The target is the bacterial ribosomal processing cysteine protease Prp.

Target sequence: MLEIRILDKKDAICVRAEGHTGYAEEGKDIVCAGVSALLQTLLMWLAEEYGDRLEVEKRKGFLQVTFPAEEKSRFVFSVFLKGLREIERIYSKHLDIKEVKNDV

Starting nanobody, numbered sequentially along its chain: QVQLVESGGGLVQAGGSLRLSCAASGSISSFFEMGWYRQAPGKQREVVATSASGGTTNYADSVKGRFTISRDNDKNTVDLQMNNLKPEDTADYYCRARAIWRYGARISYWGQGTQVTVSS

Predicted complex (target, then binder):
Amino acid sequence: MLEIRILDKKDAICVRAEGHTGYAEEGKDIVCAGVSALLQTLLMWLAEEYGDRLEVEKRKGFLQVTFPAEEKSRFVFSVFLKGLREIERIYSKHLDIKEVKNDV
Amino acid sequence: QVQLVESGGGLVQAGGSLRLSCAASGSISSFFEMGWYRQAPGKQREVVATSASGGTTNYADSVKGRFTISRDNDKNTVDLQMNNLKPEDTADYYCRARAIWRYGARISYWGQGTQVTVSS
């Protein structure tokens, strides 16, 4: 199971991916491949847009990114979140996404 | 892809010494900072020591004079020599390496940790 937790704060969004999709062995896991493509594309856009305001943390089975929350970043993130939710819907035993909105 | 592997943790009596080692492998970025952090049960992770690529080192007050950080830029390793260990040094110790990623974005890589237990 890969867990994605999204903490939506007033000034920042924090996205944490932890675990493994476990759909198939490494190199053959199409669920892992799909999630990775979406997350890496998001990270590339965020890095170009925010530069040194982007904070990324990595370890084995863990990725966290924190980026400024504003109209543009929320819009772009919503597109990627839609793709991630569709993977979750189809492969619900391998991907779980939880959004935590911290105030209005 | 960068991986950090810690080693050297274990059980030691108070007053003893341990040397932690952290090696970075994979697609290696130039790291502007490497360091050691620790987390005791029920506490927040705290910085222990850091070493910048320019040679500047920093230590937590609680470890000054007892711990020494050393870095080998050629091998991409960072070691922590821990002397005169105390029971309060008991924690999981984590290696961190920080790099500049694309467009100036900052990325931190973390190891999985090594346990240090100091018995009285």
């Amino acid at each position: 199971m890969l867990e994605i937790r999204i903490l939506d704060k007033k000034d920042a969004i924090c996205v944490r991916a932890e675990g493994h999709t476990g759909y198939a062995e490494e190199g053959k896991d199409i669920v892992c491949a799909g999630v990775s493509a979406l997350l890496q594309t998001l990270l590339m856009w965020l890095a170009e847009e925010y530069g040194d305001r982007l904070e990324v943390e990595k370890r084995k089975g863990f990725l966290q990114v924190t980026f400024p929350a504003e109209e543009k970043s929320r819009f772009v993130f919503s597109v990627f979140l839609k793709g991630l939710r569709e993977i979750e819907r189809i492969y619900s035993k391998h991907l779980d996404i939880k959004e935590v909105k911290n105030d209005v | 892809q960068v991986q950090l592997v810690e080693s050297g943790g274990g059980l030691v009596q108070a007053g003893g010494s341990l040397r932690l080692s952290c090696a970075a492998s994979g697609s290696i970025s130039s790291f502007f900072e490497m360091g050691w952090y620790r987390q005791a049960p029920g506490k927040q992770r705290e910085v222990v020591a850091t070493s910048a690529s320019g040679g500047t080192t920093n230590y937590a007050d609680s470890v000054k004079g007892r711990f020494t950080i050393s870095r080998d830029n050629d091998k991409n390793t960072v070691d922590l020599q821990m002397n005169n260990l105390k029971p309060e040094d008991t924690a999981d110790y984590y290696c961190r390496a920080r790099a500049i990623w694309r467009y100036g974005a900052r990325i931190s890589y973390w190891g999985q940790g090594t346990q240090v237990t100091v018995s009285s």

All structures and binding effects described here are computed predictions, not experimental findings.

With Arg106Lys and Ser108Gly installed in CDR3, the binder is predicted to be about equivalent to the starting nanobody, which remains the reference. Gly108 keeps serine's backbone hydrogen bonds to target Val56 and Lys58, a pairing that needs no side chain. Lys106 keeps the backbone bond to target Val56 but loses the one to Leu54. Binder Arg96 gains a salt bridge with target Glu57, which may offset that loss.

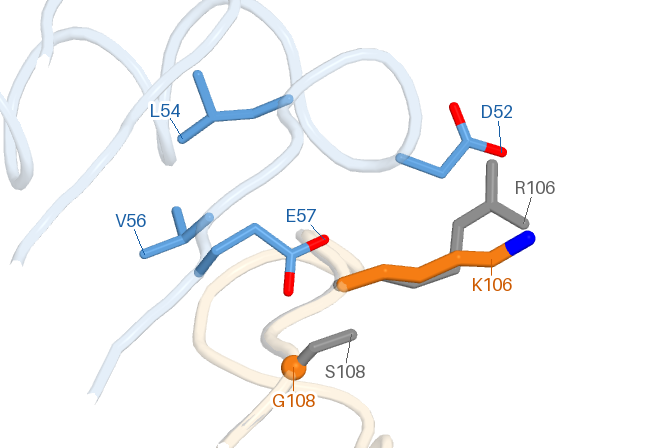
Arg106Lys and Ser108Gly beside target Leu54, Val56 and Glu57, with old side chains gray, new ones orange and target residues blue. Each close-up shows one of several predicted models, with close polar atoms joined by dashes; the text goes by what most predictions agree on, which may be fewer bonds.

For predicted binding, the combination of Arg106Phe, Ile107Gln and Ser108Pro is strongly detrimental. In the reference, these residues run along a target strand, with Ile107 resting against its Val56 and Lys58. The new design cannot be placed reliably. Proline lacks the amide hydrogen used in strand pairing and is a plausible cause, although the other substitutions may contribute.

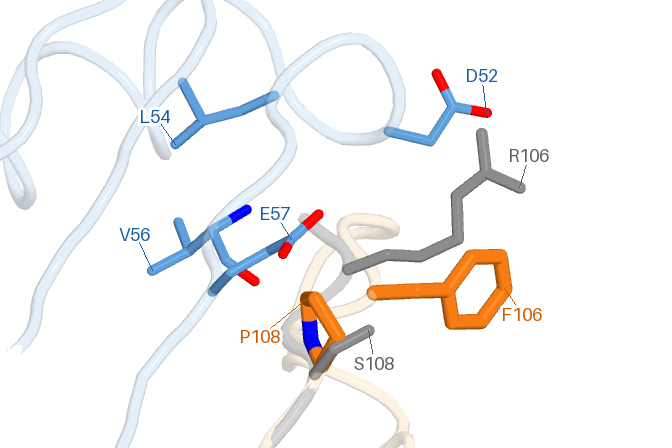
Arg106Phe and Ser108Pro laid onto the reference pose, near target Leu54, Val56 and Glu57.

The short version for Tyr103Phe, Ile107Val and Ser108Pro: much worse predicted binding. No dependable pose emerges. The first two substitutions are mild, removing a hydroxyl near target Ala47 and Glu48 and a methyl near target Val56 and Lys58. Suspicion again falls on proline in the paired backbone, though it is not tested alone.

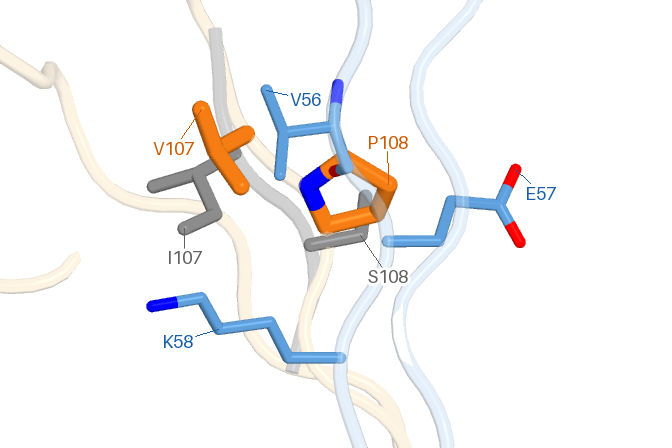
Ser108Pro and Ile107Val laid onto the reference pose, near target Val56, Glu57 and Lys58.

With Ser108Leu and Tyr109Asn, the binder is expected to be far inferior to the reference. Leu108 preserves the backbone bonds and, along with binder Trp110, gains packing against target Glu57. Asn109, however, hardly reaches target Lys58, against which tyrosine lay. An aromatic ring suits the long hydrocarbon stem of a lysine, and losing it may outweigh the added contacts.

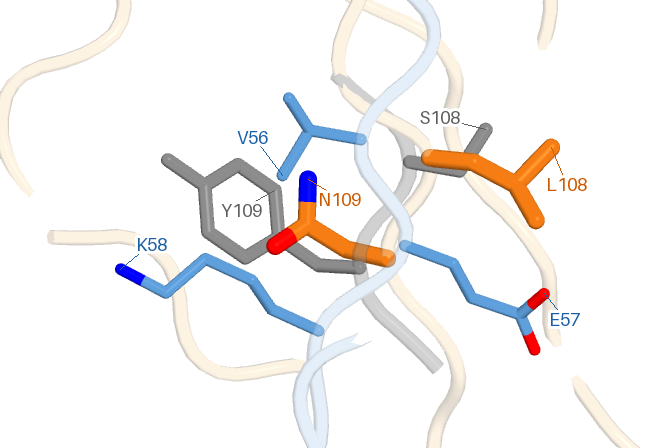
Ser108Leu and Tyr109Asn beside target Val56, Glu57 and Lys58.

For modelled binding, Gly104Ala with Tyr109Ile is highly detrimental. Ala104, like glycine, only grazes target Gly51 and Asp52, and Ile109 still meets target Lys58, so the contacts do not explain the result. The binder loop may need glycine's backbone freedom, or a branched side chain may be a poor replacement for a flat ring.

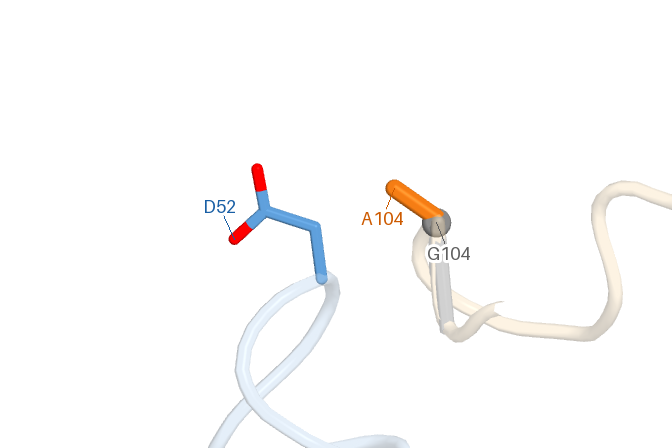
Gly104Ala beside target Asp52.

Tyr103Glu with Ser108Phe is expected to mean much worse binding. The design has no trustworthy pose, so its contacts are unknown. Glutamate puts a negative charge where tyrosine lay against target Ala47 and the acidic Glu48, which could cause repulsion. Phenylalanine meanwhile adds considerable bulk to the segment that pairs with the target strand.

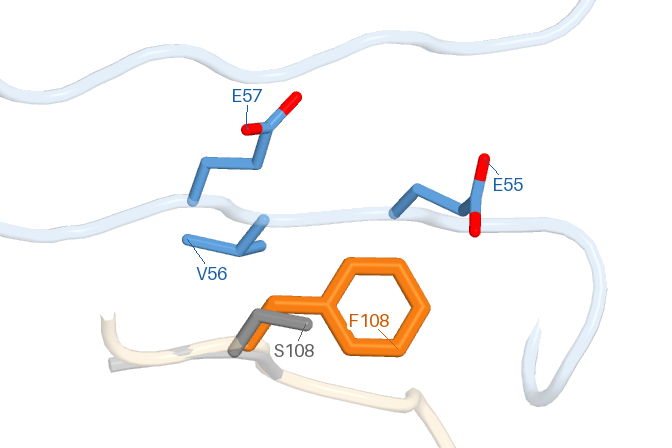
Ser108Phe beside target Glu55, Val56 and Glu57.

With Tyr103His and Ile107Val installed, the binder is predicted to be superior, and this design becomes the reference. His103 sits against Ala47 and Glu48 of the target helix as tyrosine did, and Val107 retains isoleucine's contacts with target Val56 and Lys58. Both sites accept a smaller side chain, but the unchanged contacts do not reveal which substitution helps or why.

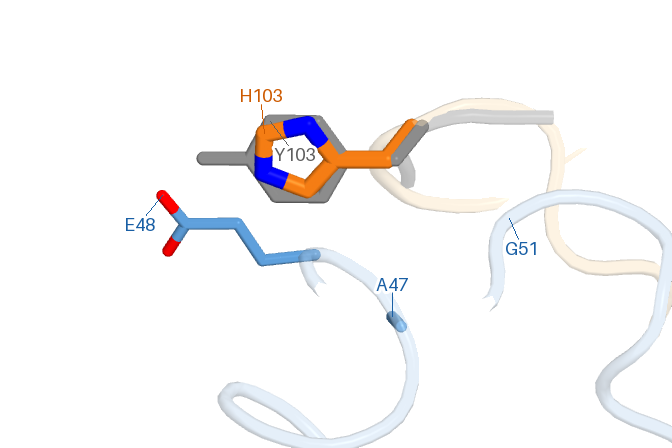
Tyr103His beside target Ala47, Glu48 and Gly51.

For binding to the target, His103Trp, Ser108Phe and Tyr109Asp together are predicted to be severely detrimental. The binder no longer finds a reliable position. Larger rings may crowd the helix contact at 103 and the strand pairing at 108. Aspartate could in principle attract target Lys58, but it gives up the broad surface that tyrosine lays against that residue.

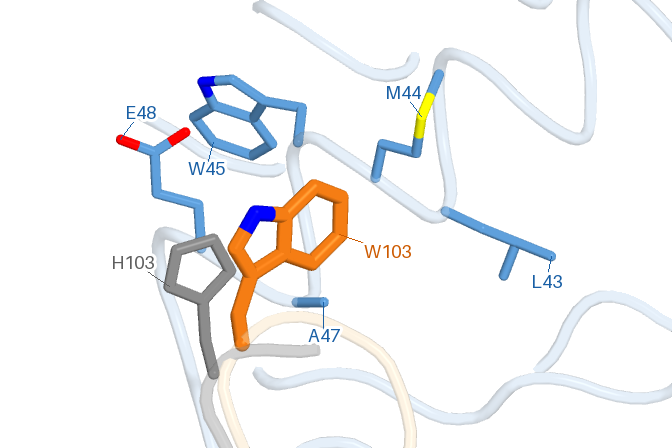
His103Trp laid onto the reference pose, near target Met44, Ala47 and Glu48.

The short version for His103Tyr, Ala105Gly and Val107Ile: binding is predicted to be far weaker. Two of these substitutions restore starting residues, so the design is simply the starting nanobody with Ala105Gly, and its lack of a credible pose points to that change. In the reference, the alanine methyl nestles against target Ala47 and Leu54, between helix and strand. Glycine removes this small anchor and probably loosens the loop.

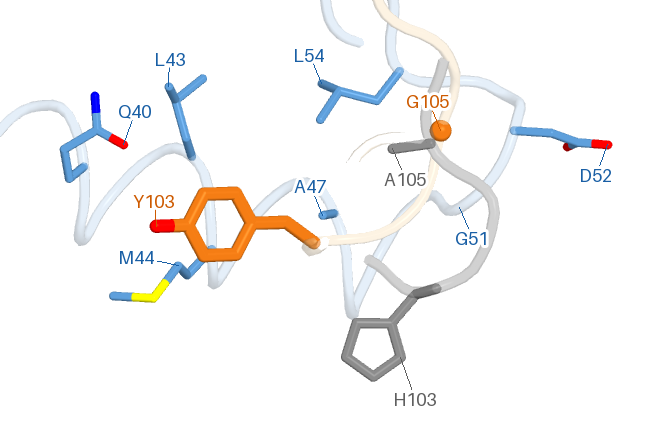
His103Tyr and Ala105Gly laid onto the reference pose, near target Ala47, Gly51 and Leu54.

Carrying Gly104Gln, Val107Ile and Tyr109Thr, the binder is expected to prove greatly inferior. Ile107 keeps valine's contacts, and Gln104 remains at the fringe of target Gly51 and Asp52. The visible loss is at 109, where the short threonine scarcely meets target Lys58. This echoes the asparagine design, although replacing the glycine may also be costly.

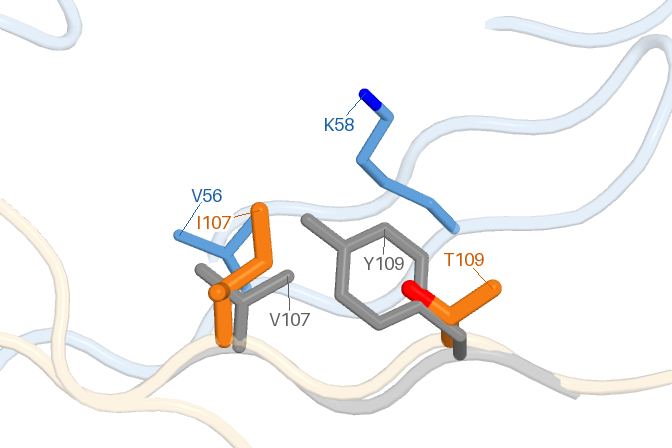
Val107Ile and Tyr109Thr beside target Val56 and Lys58.

For computed binding, Ser108Gly with Tyr109Trp is detrimental. Gly108 maintains the backbone bonds to target Val56 and Lys58, and tryptophan takes over tyrosine's place against Lys58, so the contacts offer no clear cause. Because Gly108 appeared earlier in a neutral design, the larger ring is the likelier suspect.

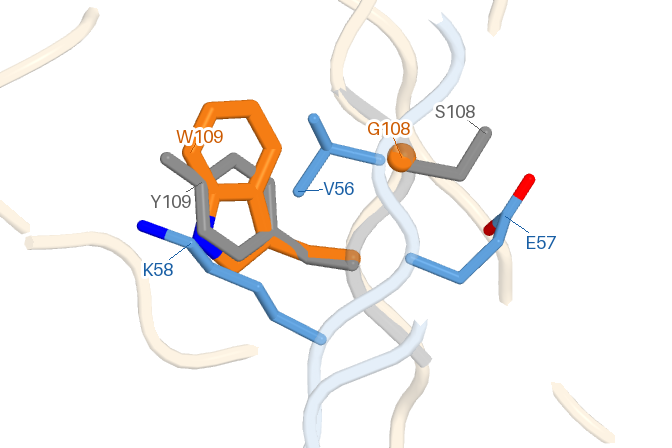
Ser108Gly and Tyr109Trp beside target Val56, Glu57 and Lys58.

Arg102Tyr, His103Lys and Val107Ile together give better predicted binding, and all three pass into the new reference. Tyr102 replaces arginine against target Met44, whose sulfur-containing side chain suits an aromatic neighbor. Lys103 gives up histidine's contact with target Ala47 but stays against Glu48, where its charge is complementary, although no salt bridge appears. Ile107 keeps valine's partners.

Elsewhere, binder Arg96 and Arg98 gain salt bridges to target Glu55, and binder Arg106 now lies against the same glutamate. Some of the benefit may therefore come from a resettling of the loop, and no single substitution can take the credit.

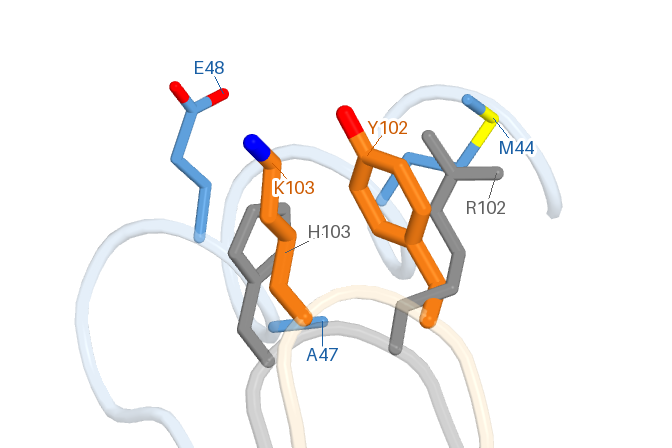
His103Lys and Arg102Tyr beside target Met44, Ala47 and Glu48.

With Arg96Glu and Tyr109Trp installed, the binder is predicted to be far inferior to this reference. Glu96 loses arginine's salt bridge to target Glu55, and binder Arg98, Arg106 and Ser108 also lose their contacts with that residue, plausibly through charge repulsion. Trp109 still lies on target Lys58 but may carry its own cost. New packing of binder Tyr102 on target Ala47, and of binder Trp110 on target Arg59, does not compensate.

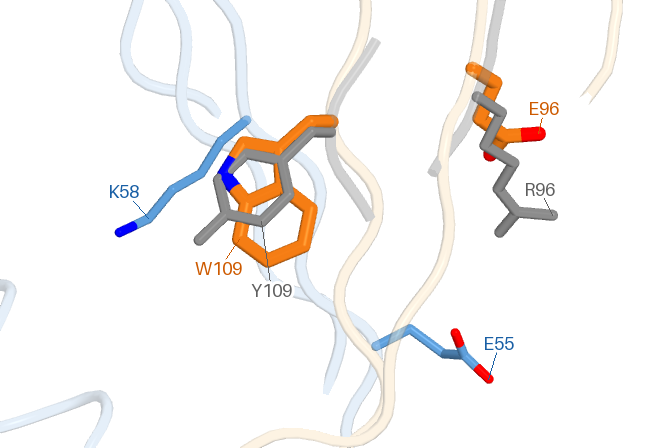
Tyr109Trp and Arg96Glu beside target Glu55 and Lys58.

For predicted binding, Gly104Ser, Arg106Tyr and Ser108Arg are jointly very detrimental. The placement of this design is uncertain. In the reference, Arg106 and Ser108 both pair with the target backbone and engage target Glu55, the serine through a hydrogen bond. Tyrosine and a long arginine may disrupt this close arrangement, while serine at 104 may restrict the loop.

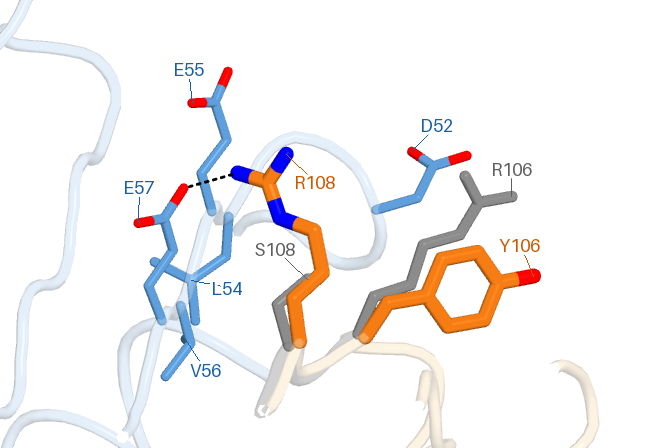
Ser108Arg and Arg106Tyr beside target Leu54, Glu55, Val56 and Glu57.

The short version for Ala105Leu, Ser108Gly and Tyr109Arg: much poorer modelled binding. With no reliable pose, the causes can only be inferred. Leucine may overfill alanine's niche by target Ala47 and Leu54, glycine has no hydroxyl to offer target Glu55, and arginine brings a like charge next to target Lys58.

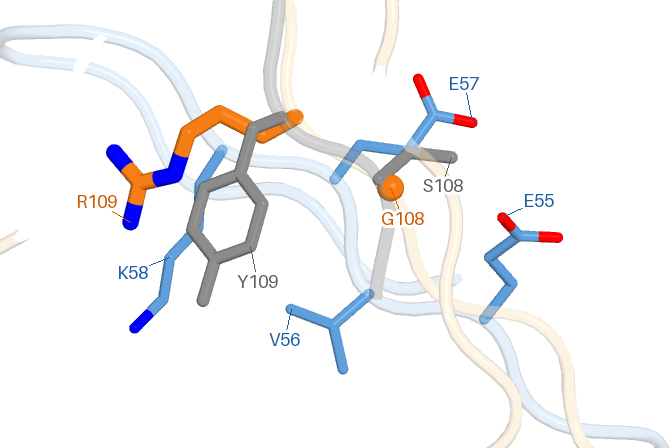
Ser108Gly and Tyr109Arg laid onto the reference pose, near target Glu55, Glu57 and Lys58.

With Arg96Gln, Lys103Ser and Ala105Ile, the binder is expected to be far inferior. It has no well-defined position on the target. The design removes the positive charges facing target Glu55 and Glu48, and puts a branched side chain where alanine fits against target Ala47 and Leu54. Lost attraction, crowding or both could be responsible.

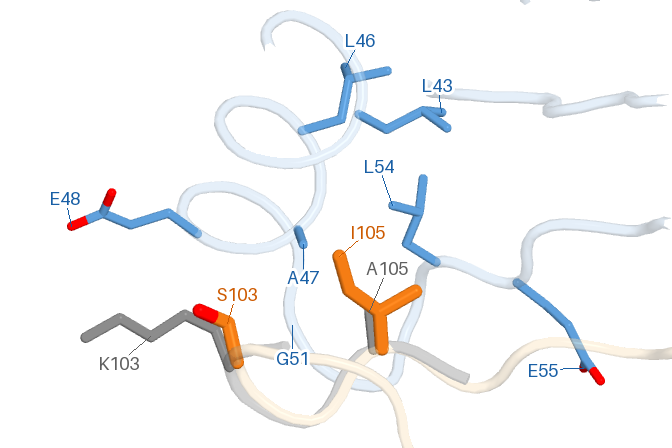
Ala105Ile and Lys103Ser laid onto the reference pose, near target Ala47, Glu48 and Leu54.

For modelled binding, Gly104Ala with Arg106Phe is strongly detrimental. Phe106 preserves the backbone bonds and the contact with target Glu55 and adds one with Asp52, but it offers these acidic residues no positive charge. Ala104 stays marginal to the interface, while binder Trp101 loses contact with target Met44, suggesting a shift in the loop.

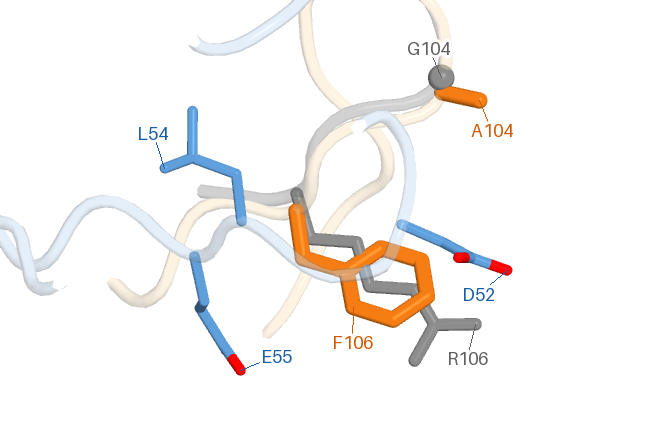
Arg106Phe and Gly104Ala beside target Asp52, Leu54 and Glu55.

Tyr102Phe, Gly104Tyr and Ser108Gly add up to much worse predicted binding. Phe102 holds on to target Met44 and also reaches Ala47, while Tyr104, despite its size, only brushes target Gly51 and Asp52. Gly108 keeps the backbone pairing but loses serine's hydrogen bond to target Glu55 and its packing on Glu57. Binder Arg96 also parts from target Glu55, and binder Trp101 from target Met44. That last loss accompanied Gly104Ala in the previous design too, hinting that Gly104 helps shape the loop.

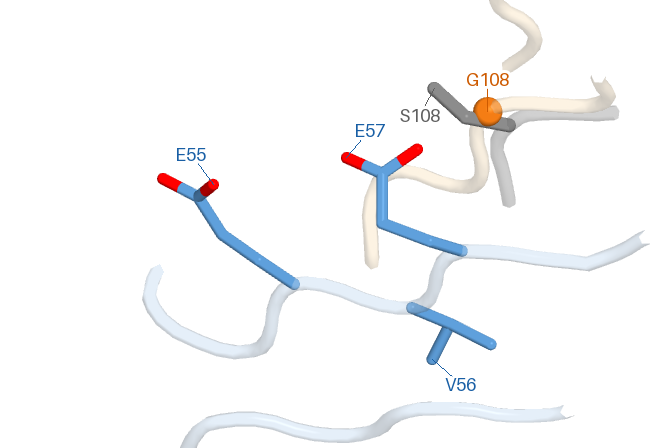
Ser108Gly beside target Glu55, Val56 and Glu57.

With Trp101Thr, Ala105Ser and Arg106Lys installed, the binder is predicted to be greatly inferior. No convincing pose is found. In the reference, Trp101 spans a hydrophobic patch formed by target Leu43, Met44, Ala47 and Val56, which threonine is probably too small to cover. Serine brings a hydroxyl into alanine's nonpolar niche, whereas lysine at least preserves the charge at 106. Their separate effects are unresolved.

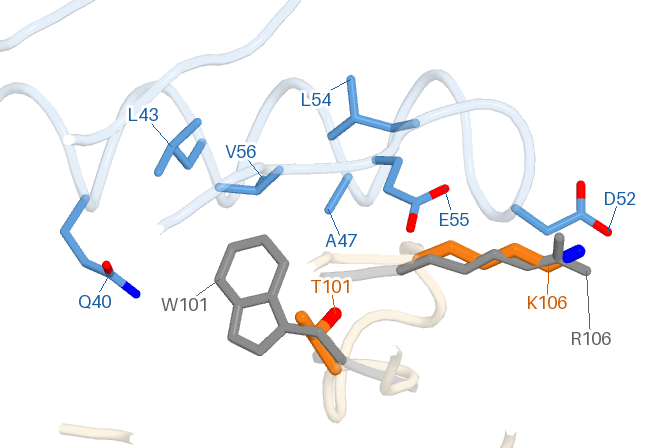
Arg106Lys and Trp101Thr laid onto the reference pose, near target Leu43, Ala47, Glu55 and Val56.

The best design overall differs from the starting nanobody by Arg102Tyr and Tyr103Lys, with position 107 back at isoleucine. It is predicted to bind far better than the start, and its interface is modelled with confidence.

Its sequence: QVQLVESGGGLVQAGGSLRLSCAASGSISSFFEMGWYRQAPGKQREVVATSASGGTTNYADSVKGRFTISRDNDKNTVDLQMNNLKPEDTADYYCRARAIWYKGARISYWGQGTQVTVSS

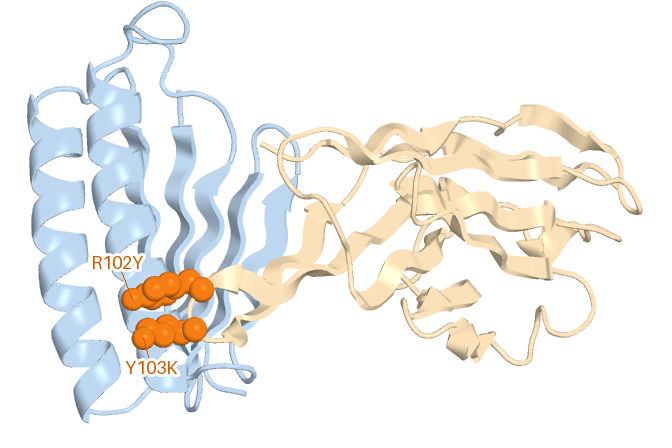
The whole complex, with the target pale blue, the binder pale orange, and the Arg102Tyr and Tyr103Lys side chains as orange spheres.

The predictions favor a binder that pairs with the target strand from Leu54 to Lys58 while covering the neighboring helix. Binder Arg106, Ser108 and framework Trp110 supply the backbone hydrogen bonds. Nonpolar packing comes from a large aromatic at 101, a small alanine at 105, isoleucine or valine at 107, and tyrosine at 109 against target Lys58. On the helix, the favored combination sets Tyr102 against target Met44 and Lys103 against target Glu48. Target Glu55 is best met by binder arginines at 96, 98 and 106 and a hydrogen bond from Ser108.

The changes to avoid, mostly inferred from designs with several substitutions, are proline or bulky residues at 108, acidic residues facing the target's glutamates, an aromatic at 106, a small residue at 101, and replacement of Ala105 or Tyr109. Gly104 also appears worth keeping: it hardly contacts the target, yet every design that replaces it is predicted to bind much worse.